# Fitting a minibinder to a Mycobacterium tuberculosis oxidoreductase

This site on an oxidoreductase from Mycobacterium tuberculosis mixes aromatic and aliphatic side chains with charged ones. A binder must cover the greasy surfaces while leaving nearby polar groups either water or a partner to bond with.

Target sequence: MPALLRGLARSGRDRSAFEVSCEVMVATGADDAELAAACTATRKQIAFYGSTPAYRKVLEQHGWGDLHPELHRLSKLGEWEAMGGLIDDEMLGAFAVVGPVDTIAGALRNRCEGVVDRVLPIFMAASQECINAALQDFRR

Starting binder, 65 residues: HDRFSRLRQEDLDDFAEAAASMLGIDVDDDGVRVSFYVDDDGQFYLVIEYDGKRREFPILVSLLQ

In silico complex, binder last:
């Protein structure tokens, strides 16, 4: 792993007595096709979470609790691609940072500013080159 | 704080069942192994091994109440 990437994941914060971490899905790509594929993968991941009882409360907190029974039903039918289609842009944006590679670092900072000590980005369907590019500006 | 304190065994079972369904397999089949691990950054993963394959599913524990 490049030294820069390791630094971006952890080294931007001093260790404290209580560290708060935020897991954030990231959908990005070097072009429109890669971004679209990342969004598709991210919607499917959100649908996976939302199909389970543990994440029903998460959906309810956003006012989307009615979606859980439908996701659960479709999961029993094995309709995983269709389930991703139930995740609209508002839902996608609530659980993920989405955008061109050069916008990701700023968006991650905005999502977690003042609330968390460390961000744990989880990239969906992204190439390593794309991940490296998205994170190169994060160490600021 | 302890990011795993909000996870119950039934939650883990539900995740495993859903992940196996996504792979088109029965989580209860003899050839299916389910495990969990945490990477160096503290990210929680569900792991399903079956038919000589290994699939990892990130679980965003920080979102759970």
């Amino acid at each position: 792993m490049p030294a820069l990437l390791r630094g971006l994941a952890r080294s931007g914060r001093d260790r404290s007595a209580f560290e708060v971490s935020c897991e954030v899905m990231v959908a990005t790509g070097a072009d429109d096709a890669e971004l679209a594929a990342a969004c598709t993968a991210t919607r499917k991941q959100i649908a996976f979470y939302g199909s389970t009882p543990a994440y029903r409360k998460v959906l309810e907190q956003h006012g989307w609790g009615d979606l859980h029974p439908e996701l659960h039903r479709l999961s029993k039918l094995g309709e995983w691609e269709a389930m991703g289609g139930l995740i609209d842009d508002e839902m996608l944006g609530a659980f993920a940072v989405v955008g061109p590679v050069d916008t990701i670092a700023g968006a991650l900072r905005n999502r977690c500013e003042g609330v968390v000590d460390r961000v744990l980005p989880i990239f969906m369907a992204a190439s390593q080159e794309c991940i490296n590019a998205a994170l190169q500006d994060f160490r600021r | 704080h302890d990011r795993f304190s909000r996870l119950r065994q039934e939650d883990l079972d539900d995740f495993a069942e859903a992940a196996a369904s996504m792979l088109g397999i029965d989580v209860d089949d003899d050839g299916v192994r389910v495990s969990f691990y945490v990477d160096d950054d503290g990210q929680f993963y569900l792991v399903i091994e079956y038919d000589g394959k290994r699939r990892e599913f990130p679980i965003l524990v920080s979102l759970l109440q």

The binder's first helix lies against target F48, P53, A54 and W80, while its C-terminal tail runs past target E23, Y49 and Y55. All complexes here are modeled, so structures and binding outcomes are predictions rather than measurements. Each variant is made from and compared with the working design, the best so far.

## The tail and the N-terminus

Does M22E+L63F hurt or help binding to the target?

Prediction: It hurts. Binder M22 touches target F48 and W80, whereas glutamate keeps only W80. Binder F63 adds target V58 and F95 to the Y55 contact. Placing a charge beside aromatic rings may be costly, but either change could be responsible.

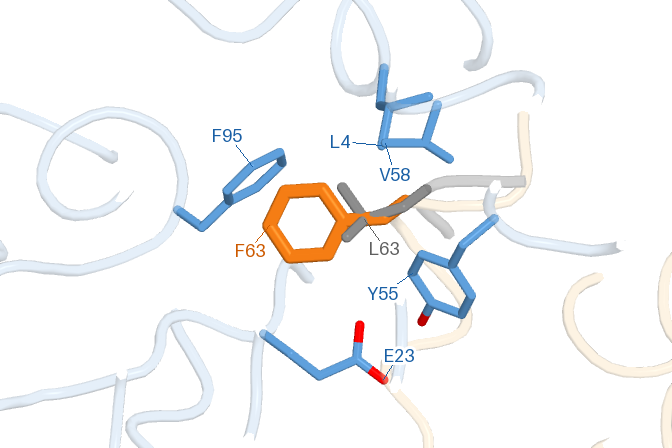
L63F near target Y55, V58 and F95, with the old side chain gray, the new one orange and target residues blue. Only one of the repeated predictions is pictured each time, with dashes for its possible hydrogen bonds; the text counts only contacts that most of the models share.

Is binding enhanced by the S62E variant?

Prediction: No, it is essentially unaltered. Glutamate gives up some of serine's hydrogen bonding to target E23, but keeps a backbone bond and rests against target S21 and E23. These effects may offset each other. The working design retains serine.

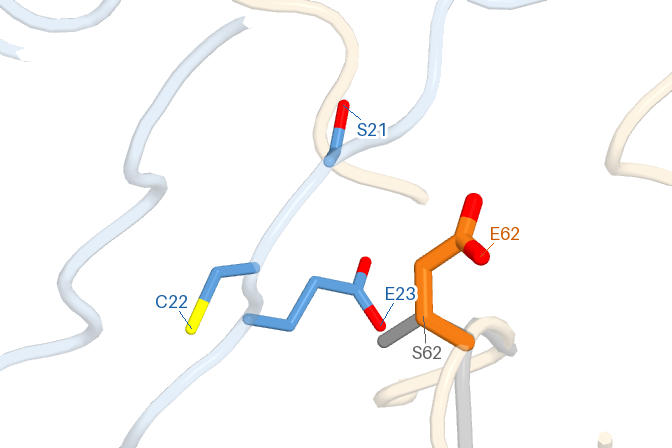
S62E beside target S21, C22 and E23.

Does H1S improve binding to the target?

Prediction: Yes. Neither histidine nor the smaller serine makes steady contact with the target, so the contacts do not explain the gain. H1S enters the working design.

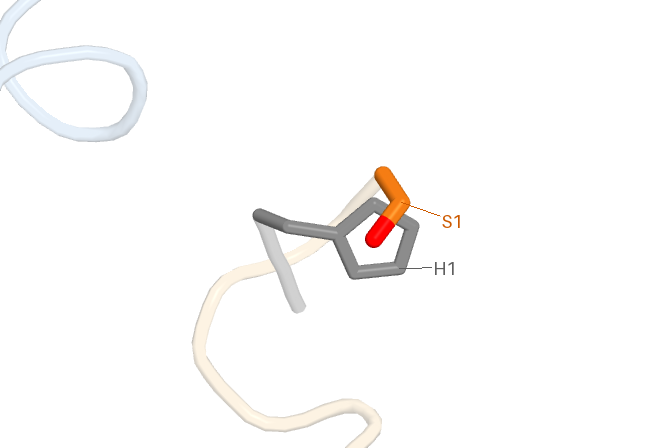
H1S, with no target residue close enough to draw.

## The helix face and the surrounding loops and strands

Does the A19G+G42D variant still hold onto the target as well as before?

Prediction: Yes, and even better. Losing its methyl group leaves binder position 19 only grazing target F48, while the new D42 brushes target E23. Binder S21 gains a backbone hydrogen bond to target W80, and binder D41 a salt bridge to target R118. Credit cannot be divided, and both changes carry forward.

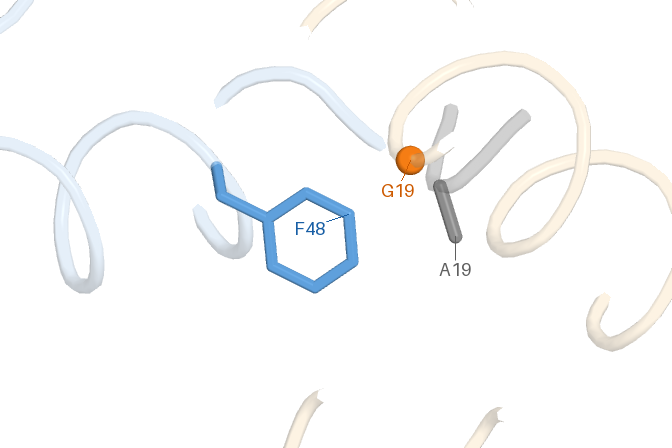
A19G beside target F48.

Does D39E+I59M hurt or help binding?

Prediction: It hurts greatly. Binder I59 sits against target F48; methionine loses that contact and makes a backbone hydrogen bond to target Y55. Binder R3 also loses its salt bridge to target E23, though other contacts form. Position 39 stays off the target, so the loss of isoleucine's compact packing is a plausible but unisolated cause.

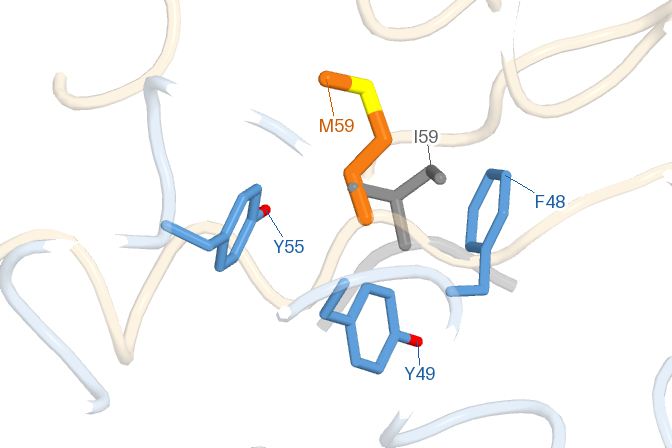
I59M among target F48, Y49 and Y55.

Is binding enhanced by D14N+D39P?

Prediction: No, it is diminished. Binder N14 touches target P53 as aspartate does, and position 39 still has no steady contact, but binder D41 loses its salt bridge to target R118. Proline may distort the strand leading to D41, although removing the charge at 14 could also matter.

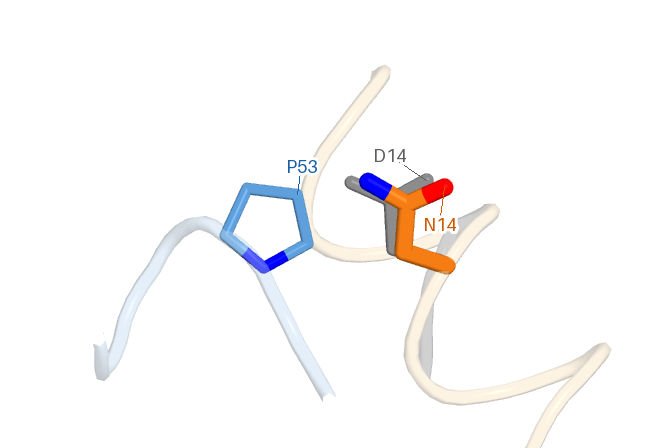
D14N beside target P53.

Does E17P+G19R improve binding?

Prediction: No, it makes binding far worse. Beforehand, binder E17 pairs with target K76 and G19 skims target F48. The variant cannot be placed reliably, so its contacts are unknown. Proline may disrupt the helix, and arginine may be too large for glycine's space.

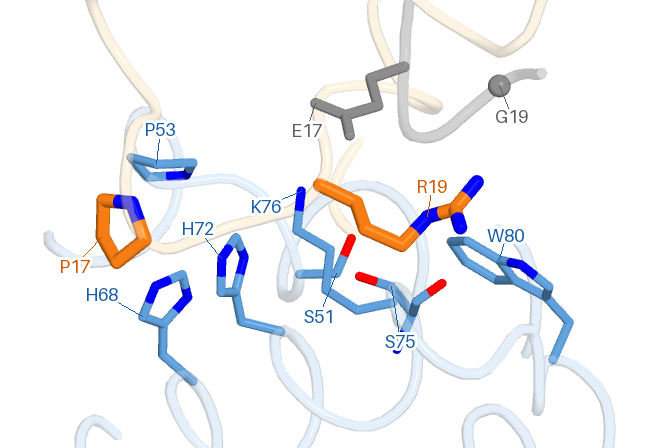
E17P+G19R laid onto the earlier design's pose, near target P53, K76 and W80.

With L63F alone, does the binder hold on as well as before?

Prediction: No, it holds on less well. Both side chains touch target Y55 and F95, while the salt bridge from binder D41 to target R118 disappears. The rigid ring may fit this aromatic patch less comfortably than leucine. The earlier M22E+L63F result therefore cannot simply be blamed on M22E.

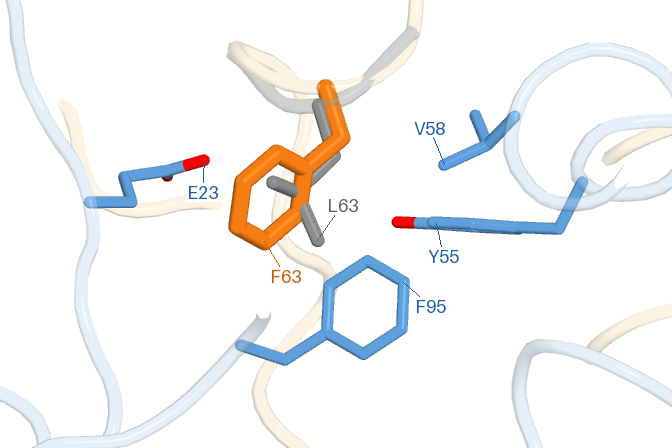
L63F among target E23, Y55, V58 and F95.

Does E17H+A18R help or hurt binding?

Prediction: It hurts. Binder R18 keeps alanine's contacts with target F48 and W80 and adds hydrogen bonds to target S51, H72 and S75. However, it brings positive charge near target K76 just as E17H removes the salt bridge there. Binder D14 and S21 also lose contacts. The new bonds apparently cannot repay these costs.

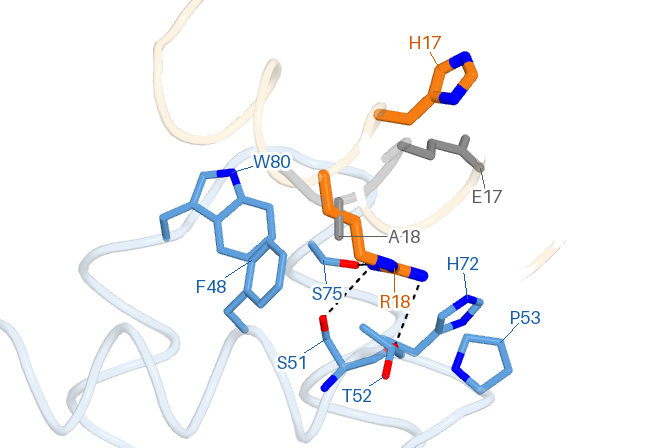
E17H+A18R near target F48, S51, H72, S75 and W80.

Is binding enhanced by the D14Y+G19Y variant?

Prediction: No, it is sharply diminished. Binder Y14 keeps the target P53 contact and hydrogen-bonds to target S51, H72 and S75, while Y19 reaches target Q45 and presses against F48. Yet the pose shifts, separating binder F15, E17 and A18 from target A54, K76 and W80, respectively. The added bulk probably unseats the helix.

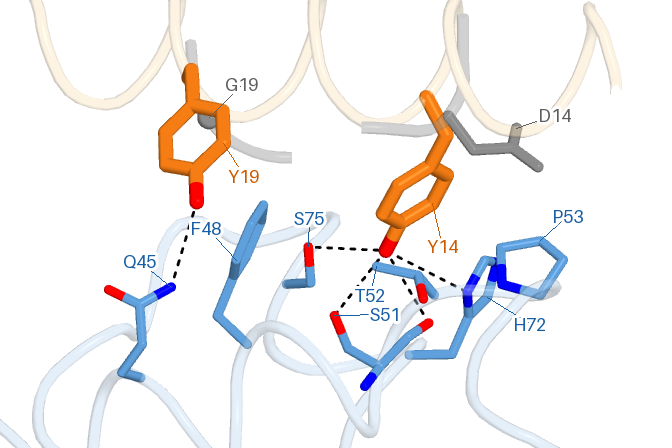
D14Y+G19Y near target Q45, F48, S51, P53 and H72.

Does E17D+P58I improve binding?

Prediction: No, it makes binding worse. Binder I58 preserves proline's backbone bonds to target Q45 and Y49 and its contact with I122. Binder D17 keeps its charge but loses target K76, suggesting that aspartate is too short. Binder M22 and Q43 also lose some packing, and P58I may share the blame.

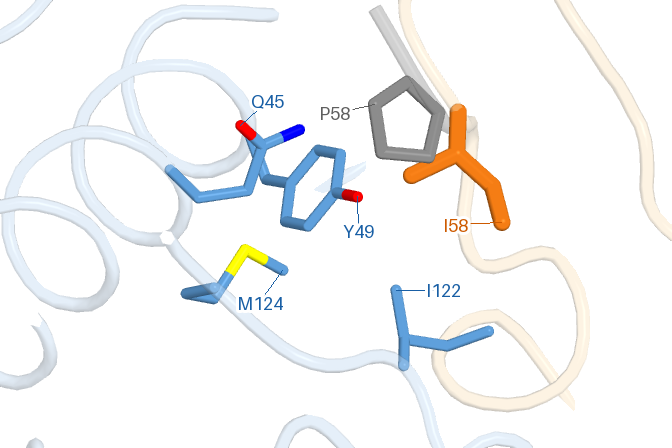
P58I beside target Q45, Y49, I122 and M124.

## The sheet and the rim of the interface

Does F44L+Y45R hold onto the target as well as the working design?

Prediction: Yes, and better still. Neither original aromatic residue has a steady target contact; L44 now grazes target L5, and R45 stays clear. The pose shifts, bringing binder L12 against target L5 and parting binder D41 from target R118. The new hydrophobic contact may outweigh that salt bridge. Both changes are kept, with neither credited alone.

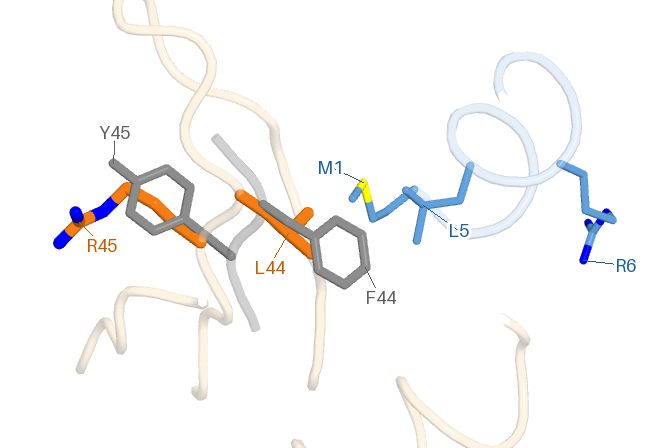
F44L+Y45R near target M1, L5 and R6.

Does S5A+D41R hurt or help binding?

Prediction: Neither. Binder position 5 loses a faint contact with target A9, while R41 lies against target L120 just as aspartate does. With the salt bridge already gone, charge at 41 seems to matter little. The working design stands.

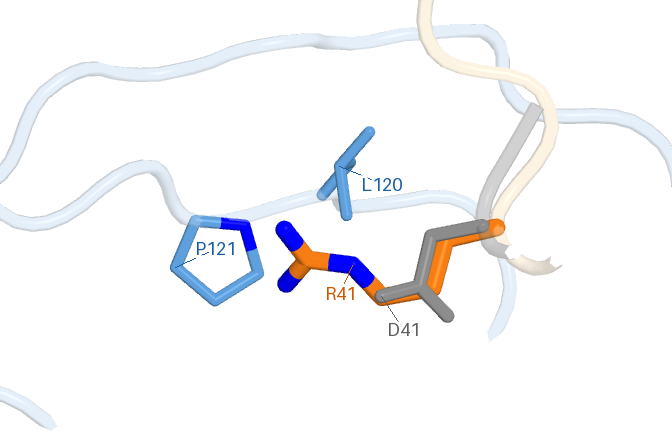
D41R beside target L120 and P121.

Is binding enhanced by the reversal S1H?

Prediction: No, it is diminished. Binder S1 lightly touches target R13, whereas histidine has no steady partner. The pose shifts and binder L12 leaves target L5. This agrees with the earlier preference for serine, though such slight contact offers little explanation.

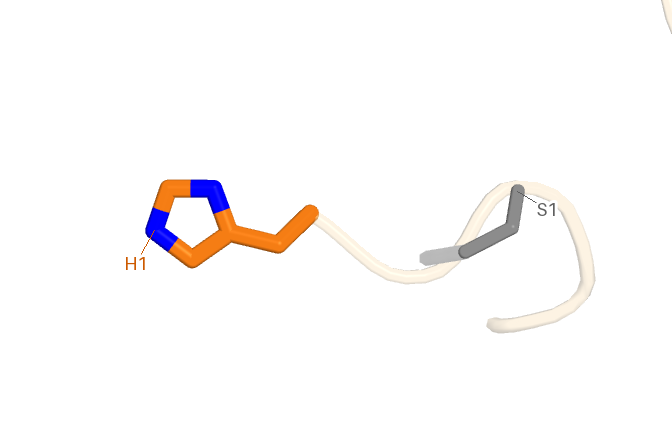
S1H with the old binder laid onto the new pose and no target residue close enough to draw.

Does L23A+D41R improve binding?

Prediction: No, it is roughly neutral. Binder position 23 lacks steady target contact at either size, and R41 again preserves the contact with target L120. Binder P58 gains packing against target Q45 without evident benefit. Neither change is kept.

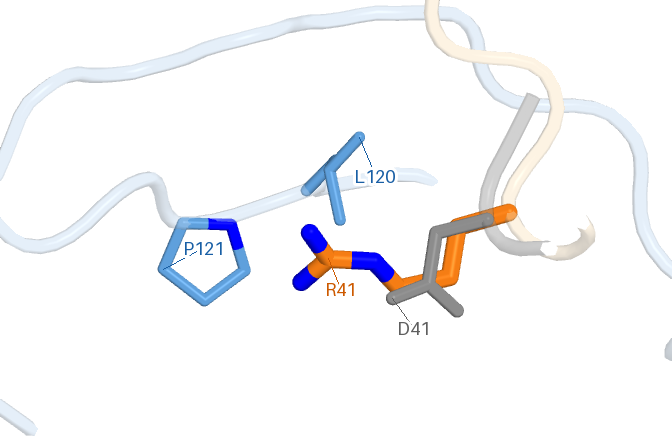
D41R next to target L120 and P121.

Does the D30P variant hold on as well as before?

Prediction: Yes, just as well. This binder loop position stays off the target and appears to tolerate proline's restricted backbone. Binder P58 gains packing against target Q45 as binder L12 loses target L5. The change is not adopted.

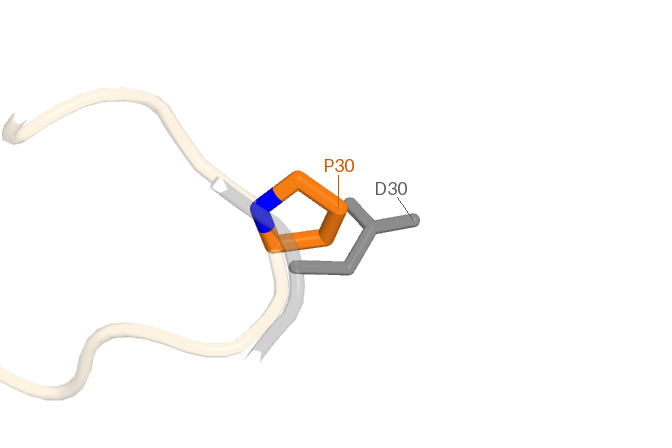
D30P, with no target residue within drawing range.

Does K53R help or hurt binding?

Prediction: Neither. One positive side chain replaces another on a binder strand, and neither engages the target. Binder L12 loses target L5 without a clear penalty. Lysine stays.

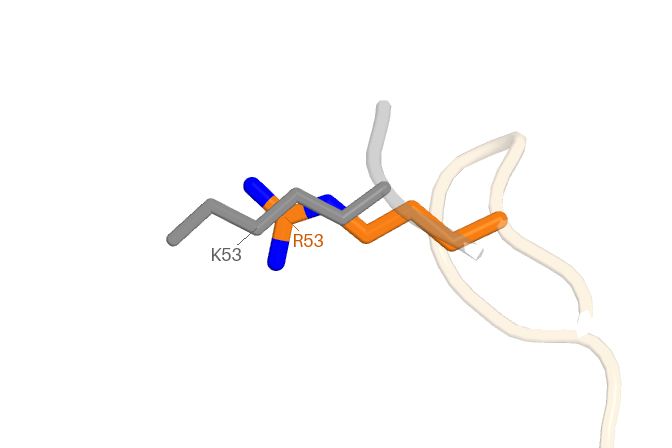
K53R, with no target residue near enough to show.

Is binding enhanced by D40E+D41R?

Prediction: No, it is essentially unaltered. The longer acid at binder position 40 still finds no steady partner, position 41 stays against target L120, and binder P58 adds packing against target Q45. This loop again seems tolerant, and the working design is unchanged.

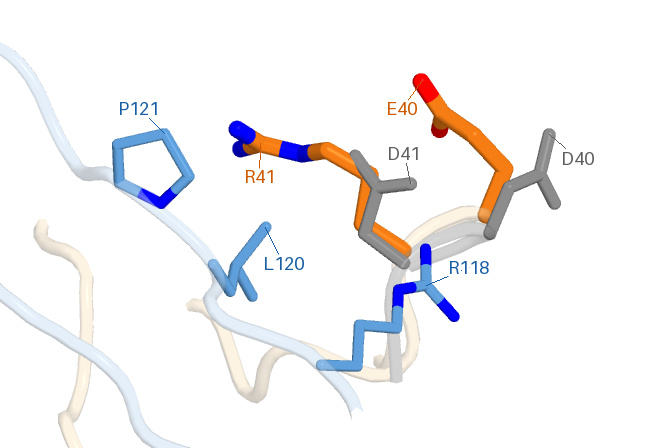
D40E+D41R near target R118, L120 and P121.

Does R33E+K53R improve binding?

Prediction: No, it is about neutral. Neither binder strand position has steady target contact before or after, which may explain why the charge reversal is tolerated. The pose shifts and binder L12 again leaves target L5, so that contact appears dispensable. Neither change carries forward.

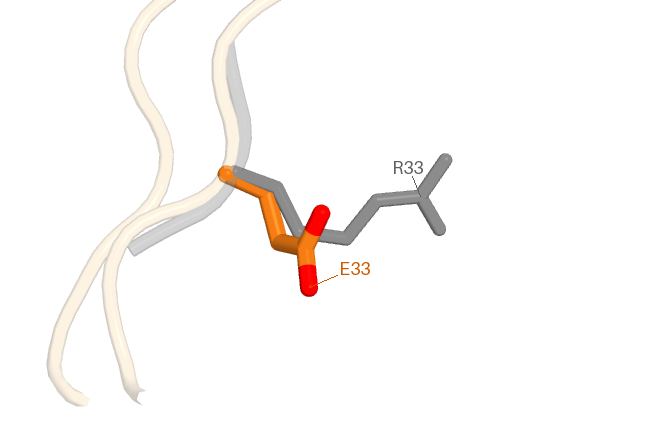
R33E, with no target residue close enough to draw.

## The whole interface

The best design overall carries H1S+A19G+G42D+F44L+Y45R. It is predicted to bind far better than the start, with a confidently modeled interface.

Final sequence: SDRFSRLRQEDLDDFAEAGASMLGIDVDDDGVRVSFYVDDDDQLRLVIEYDGKRREFPILVSLLQ

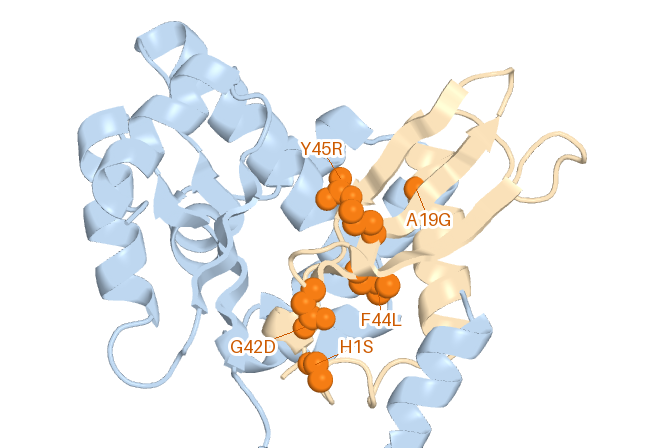
The final complex, with the target pale blue, the binder pale orange and side chains that differ from the start as orange spheres.

The predictions favor a helix that lies close to the target. Aromatic binder F15 covers target T52, A54 and Y55, small A18 fits against target F48 and W80, and binder S21 and M22 offer hydrogen bonding and nonpolar packing to target W80. Glutamate at binder position 17 has the charge and reach for target K76. Bulky residues at binder positions 14, 18 and 19, and replacements for E17, look best avoided, although all that evidence comes from paired changes.

In the tail, the models favor aliphatic side chains: binder I59 against target F48, L60 against target M25, Y49 and I122, and L63 and L64 around target Y55. Leucine is preferred to phenylalanine at 63. The backbone of binder P58 bonds to target Y49, and those of binder V61 and S62 to target E23.

At the binder's rim, the predictions favor serine over histidine at 1, D42 together with the helix's G19, and L44 with R45, while position 41 accepts either charge in the final design. Above all, they favor preserving the helix and tail contacts and avoiding larger side chains that gain hydrogen bonds at the expense of that fit.